# Designing a nanobody against a putative Fis-like DNA-binding protein

The target, a putative Fis-like DNA-binding protein from Pseudomonadota: MNLATPDSERSRATRKERRQAPAPLSQLVRQALDDYFEQLDGAEPSDLYHLVMAQAEQPLLERVMRHTGGNQTRAAALLGISRATLRKKLALYNIE

The starting nanobody: EVQLVESGGGLVQAGGSLRLSCVASGIITDNNALAWYRQPPGNERDWVATIYGRLLRYADSVKGRFTVSRDNAKNTLYLQMNSLEPEDTATYYCWDFNRLIWGQGTLVTVSS

Backbone model:
């Protein structure tokens, strides 16, 4: 009978787990942009859509590709985009 | 604290070229989104160009004439400016989007 999680795994989940809940992604993006606008100090807004989306999209693609062991078909399915679209984006970010 | 220092500005005739440099006192990697802005006399700072990894973006007014690049080993951001026009006269600033810091600026004057 295996295959309940052993007590030792649960006991390792100590006080640290209670303090390690991740911030919501939307909150991280909000905070970054609030800081950005504050520090821009009256300069004209830049090409924010491309900048922000690239900084989120690249790590997303990298981690999903790692998760699938480089399998583009599976990665595209997990991402909910076509394989052709995935290949274009991988080339844009130079991800192998 | 990291600082950005621009250099390479000066007086140049219309049609000429200049190369600006922005040296960071800290490490720059492809994960840093770096940009050039410019402030024409009496105006707001306007975006010029951004580099993030291989992503290069340019304002329409400079596309085809300006090229942004970086040398991470030297912690330096560059702006190659060709076919300069009097409208390009401005103080040019570099910006680190991730550290939220500005350089001090370098003046470019393009004479007719």

The site spans target helices carrying Tyr36, Asp47, Leu51 and Gln55, the loop from Gly42 to Ser46, and a patch around Tyr93. At the start, the binder's CDR3 lies against Tyr36 and its neighbours, its framework meets the loop, and its CDR2 reaches from Asp47 to Asn94. Residues are numbered sequentially along each chain, with no antibody scheme.

All structures and outcomes here are computed predictions, untested by experiment. Each trial edits the best design so far, called the parent, and is compared with it.

1. What does T50N+R54Y do in CDR2? Computed binding stays about level, and the parent is kept. Binder position 50 only grazes the target with either side chain, while Tyr54 touches and hydrogen-bonds to target Asn94 as the arginine did, suggesting that this contact needs no positive charge. New packing of binder Leu55 against target Leu92 and Tyr93 brings no net gain.

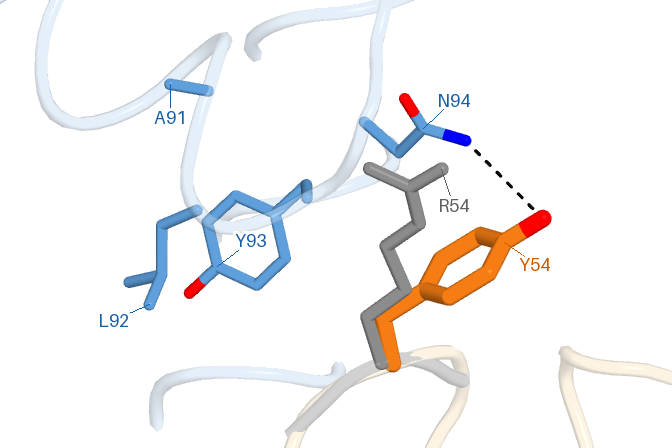
R54Y, with the old side chain in gray, the new one in orange, and target Ala91, Leu92, Tyr93 and Asn94 in blue. Only one of the repeated predictions is pictured each time, with dashes for its possible hydrogen bonds; some don't hold up in repeat predictions, and the text doesn't count them.

2. How does CDR3 respond to F97N+L100G? Computed binding goes down. In the parent, Phe97 rests against target Tyr36, Leu51 and Gln55, and Leu100 against target Asp35, Tyr36 and Gln39. The variant cannot be placed reliably. A small amide and a glycine probably leave this partly greasy surface uncovered, though neither edit can be blamed alone.

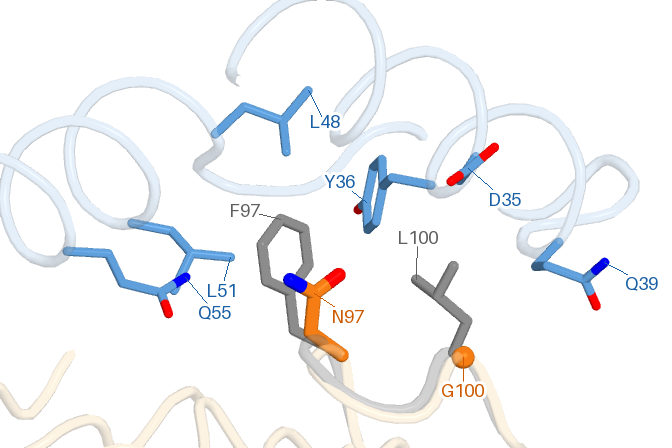
F97N+L100G laid onto the parent's pose, near target Asp35, Tyr36, Gln39, Leu51 and Gln55.

3. What about W95I, which trades one hydrophobic CDR3 residue for another? It lowers computed binding. The binder's Trp95 lies against target Tyr36 and Gln39, and with isoleucine no dependable binding arrangement emerges. The broad indole ring seems to offer something that a short, branched side chain cannot.

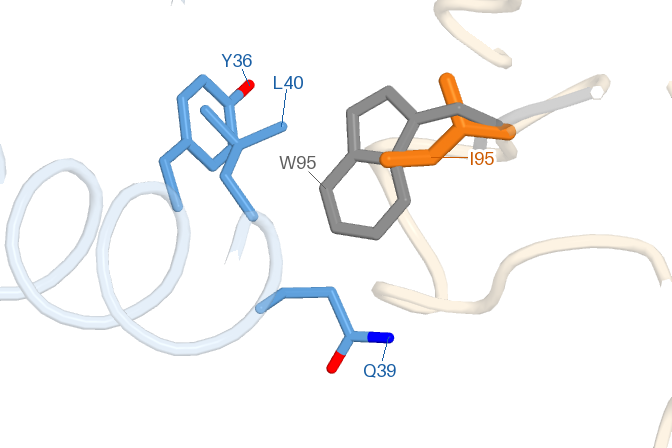
W95I beside target Tyr36, Gln39 and Leu40.

4. What happens with R57A in CDR2? Computed binding falls. The parent's Arg57 forms a salt bridge with target Asp47, hydrogen-bonds to target His50 and packs against both. Alanine has neither the charge nor the reach, which may explain why the variant's position on the target is uncertain.

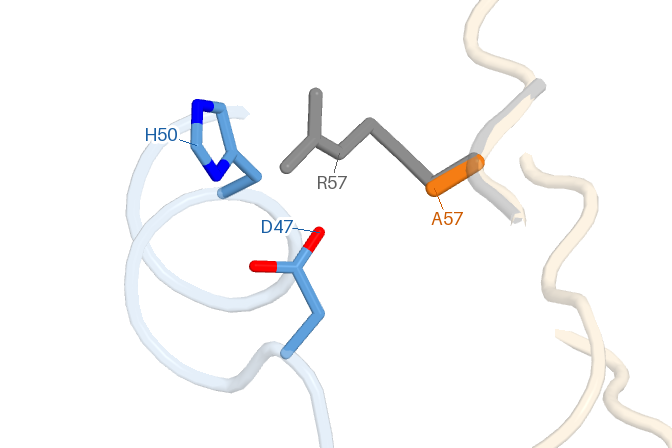
R57A laid onto the parent's pose, with target Asp47 and His50.

5. Where does Y52Q+W95L, pairing a CDR2 edit with a CDR3 edit, take computed binding? It takes it down. The binder gives up the ring of Tyr52, which meets target Ala54 and Gln55, and that of Trp95, which meets target Tyr36 and Gln39. No trustworthy pose remains. This fits a preference for tryptophan at 95, but leaves the glutamine's own effect unknown.

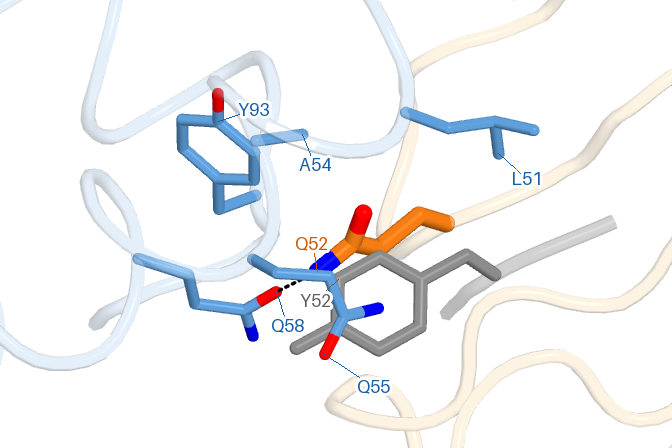
Y52Q among target Leu51, Ala54, Gln55, Gln58 and Tyr93.

6. How does N31S in CDR1 fare? Computed binding is about the same, so the parent stays. The binder's Asn31 merely brushes target Gln55, and serine brushes Gln55 and Gln58, so there is probably little at stake between these small polar residues. The hydrogen bond from binder Arg57 to target His50 disappears at no evident cost.

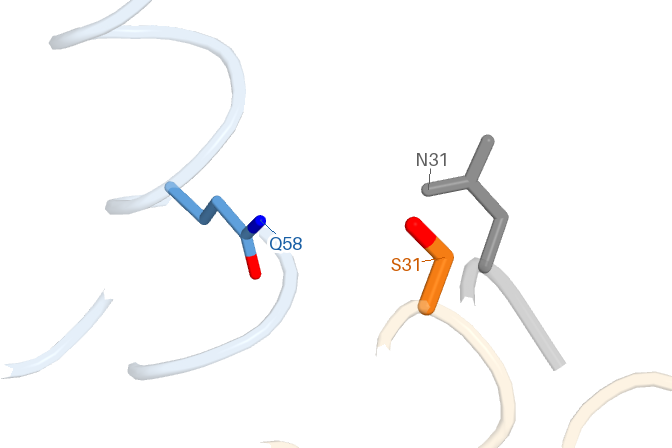
N31S near target Gln58.

7. What comes of Y52I+F97Y, in CDR2 and CDR3? Computed binding goes up, and this design becomes the parent. Binder Ile52 sits against target Leu51 and Ala54, a nonpolar match, where tyrosine met Ala54 and Gln55. Binder Tyr97 keeps a ring on target Tyr36 and Leu51 but leaves Gln55. In CDR1, Asp30 and Asn31 gain hydrogen bonds to target Asn94 and Gln58 respectively, and Ala33 meets target Gln55. Binder Asp46 is no longer near the like charge of target Glu44, while binder Asn98 loses its hydrogen bond to Gln55. The gain may come from this wider resettling, and neither edit can claim it alone.

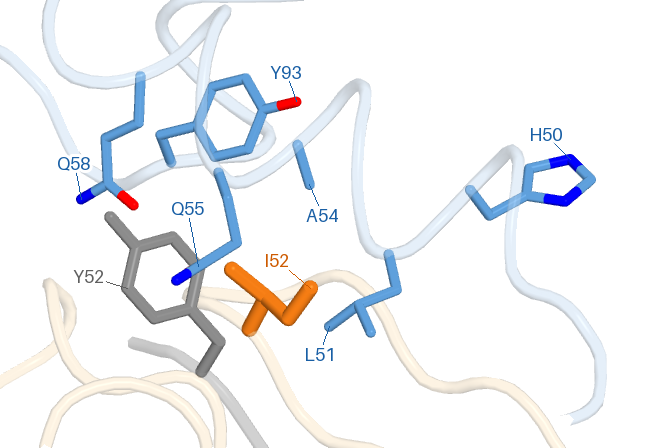
Y52I with target Leu51, Ala54, Gln55 and their neighbours.

8. What if CDR1 takes D30L? Computed binding drops. The parent's Asp30 hydrogen-bonds to target Asn94, which a leucine side chain cannot do. Putting a greasy group beside that amide is a plausible cause, although the variant's pose is too uncertain to confirm it.

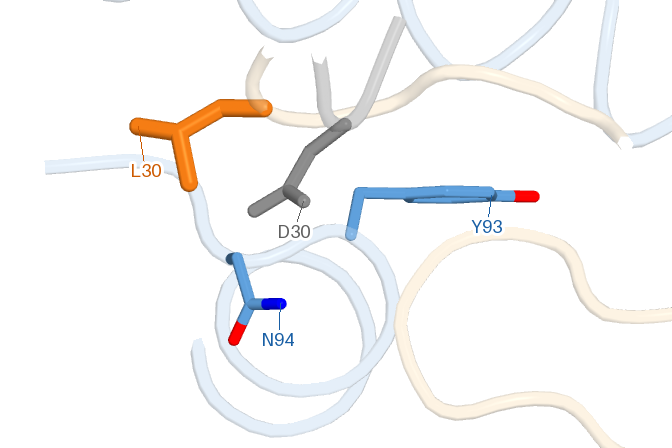
D30L next to target Tyr93 and Asn94.

9. What is the effect of A33G+R57S, in CDR1 and CDR2? Computed binding goes down sharply, and the model settles on no reliable pose. Glycine removes the methyl group that touched target Gln55, and serine cannot reproduce arginine's salt bridge to target Asp47 or its long reach across His50. Either loss could contribute.

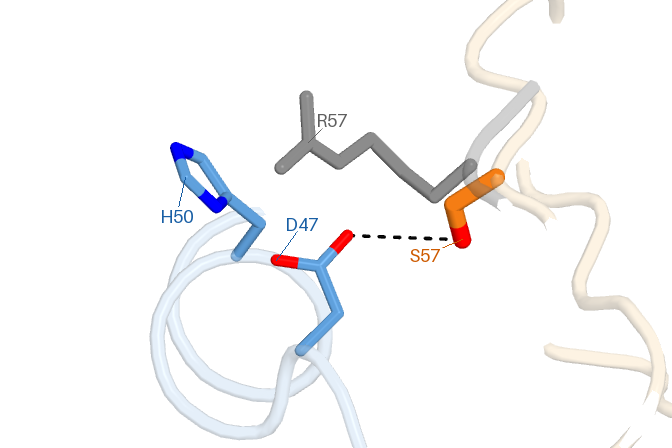
R57S with target Asp47 and His50.

10. How does CDR2 take G53Y? Computed binding rises, and the edit is carried forward. Binder Gly53 hardly reaches target Leu92, whereas Tyr53 lies against target Gln58 and Tyr93 and hydrogen-bonds to Gln58. Binder Ile52 also picks up target Gln55. The CDR1 contacts gained in trial 7 are lost, so covering this patch appears to outweigh them.

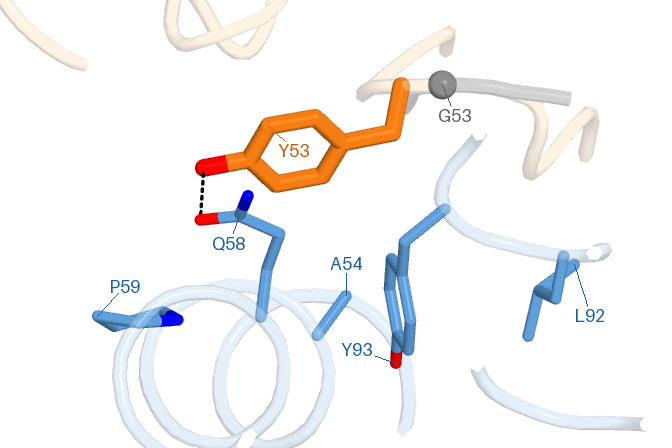
G53Y among target Ala54, Gln58, Pro59, Leu92 and Tyr93.

11. What does R57L do to this parent? Computed binding goes down. Binder Leu57 still touches target Asp47 and His50, but the salt bridge and hydrogen bond are gone. In this setting, packing alone apparently does not replace them.

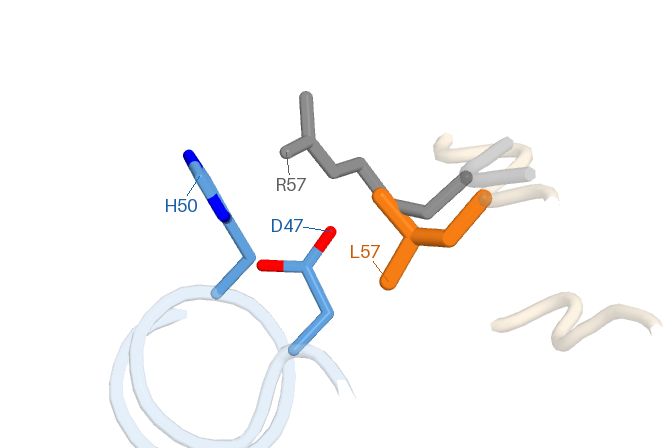
R57L beside target Asp47 and His50.

12. And Y53V, back at the CDR2 position from trial 10? Computed binding hardly moves, and the parent keeps Tyr53. Valine holds on to target Tyr93 but gives up target Gln58, which now hydrogen-bonds to binder Asn31. Binder Ile52 shifts from target Gln55 to Leu51. Since tyrosine and valine fare alike, their shared contact with Tyr93 may be the main advantage over glycine.

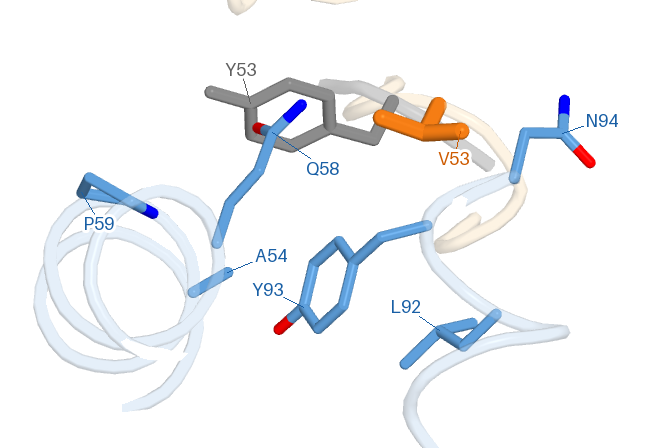
Y53V with target Gln58, Leu92, Tyr93 and nearby residues.

13. How does R57S behave on its own? Computed binding falls steeply, with no dependable placement of the binder. Serine is polar, but probably too short to stand in for arginine at target Asp47 and His50, and it carries no charge. This edit could account for much of trial 9, although the parents differ.

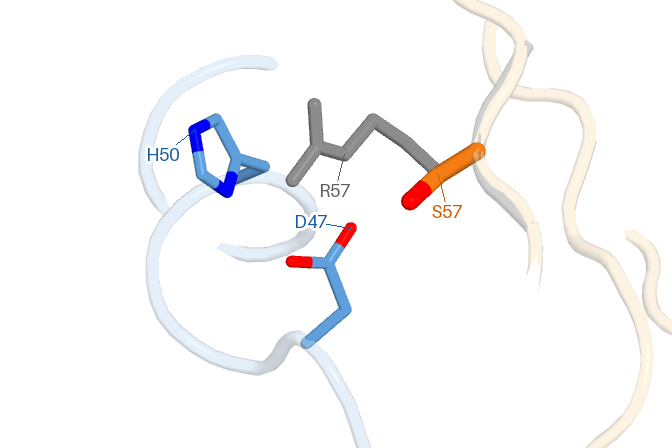
R57S laid onto the parent's pose, by target Asp47 and His50.

14. What of R57I at the same position? Computed binding declines. Of arginine's contacts, isoleucine retains only the packing against target Asp47, and binder Trp47 loses its own packing there. The branched hydrocarbon seems to shed the polar interactions while adding nothing in return.

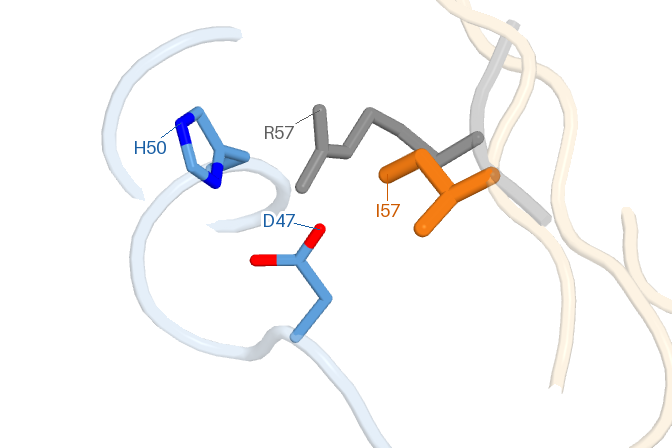
R57I near target Asp47 and His50.

15. What follows from I52Y+L56K in CDR2? Computed binding goes up by a large margin, giving a new parent. The restored Tyr52 keeps isoleucine's contacts with target Ala54 and Gln55 and extends to Gln58 and Tyr93. Binder Asp30 regains its hydrogen bond to target Asn94, binder Tyr37 meets target Pro45, and the backbones of binder Arg45 and target Glu44 hydrogen-bond. Position 56 has no lasting target contact as leucine or lysine. The ring's wider reach is thus the more visible explanation, but an indirect effect of lysine cannot be excluded.

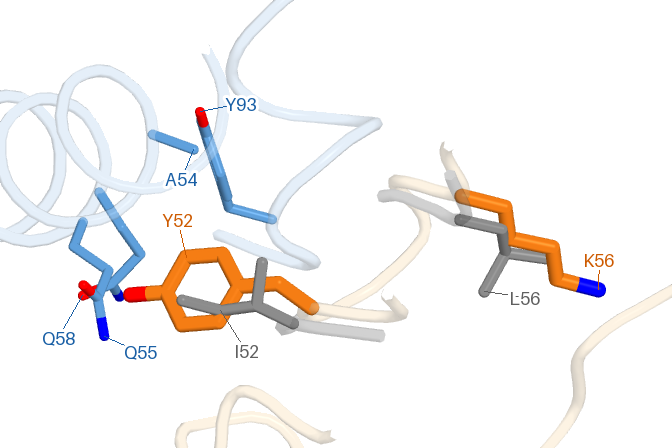
I52Y+L56K with target Ala54, Gln55, Gln58 and Tyr93.

16. What does R57L do in this parent? Computed binding goes up, and the edit is kept. Here binder Arg57 touches and hydrogen-bonds to target His50 but has no salt bridge to lose. Leucine lies against His50 and Leu51. Binder Ala33 and Thr50 also close onto target Leu51, and Thr50 onto target Asp47, while binder Leu55 leaves target Leu92 and Tyr93. The contrast with trial 11 suggests that leucine pays when arginine is not paired with Asp47 and the nonpolar Leu51 is within reach.

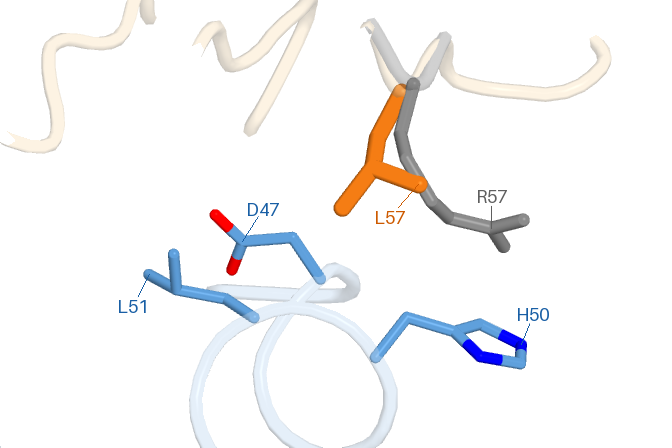
R57L with target Asp47, His50 and Leu51.

The best design comes from trial 16 and differs from the start by G53Y+L56K+R57L+F97Y. Its computed binding is far higher than the start's, and its interface is predicted with confidence.

Its sequence: EVQLVESGGGLVQAGGSLRLSCVASGIITDNNALAWYRQPPGNERDWVATIYYRLKLYADSVKGRFTVSRDNAKNTLYLQMNSLEPEDTATYYCWDYNRLIWGQGTLVTVSS

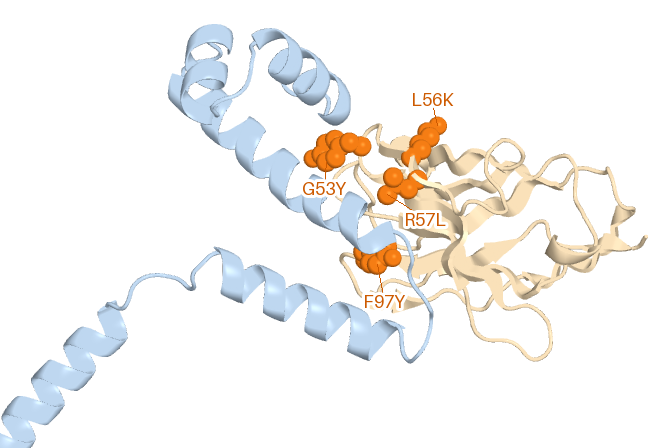
The whole final complex, with the target pale blue, the binder pale orange and side chains that differ from the start as orange spheres.

So what does this target want from a binder? Around target Tyr36, Gln39, Leu40 and Leu51, the predictions favor large CDR3 side chains: Trp95, an aromatic ring at 97 and Leu100, though the last two were only edited alongside other positions. In CDR2 they favor Tyr52 spread from target Leu51 to Tyr93, beside a residue at 53 that reaches Tyr93, whether tyrosine or valine. Binder Asp30 and Arg54 supply polar partners for target Asn94. The unedited framework residues Tyr37, Arg45, Trp47 and Trp102 hold the target's loop and its flanks.

Binder position 57 depends on its surroundings: arginine is favored where it pairs with target Asp47, and leucine where it can rest on target His50 and Leu51. The predictions argue against alanine or serine there, against shrinking the CDR3 side chains, and against leucine at 30.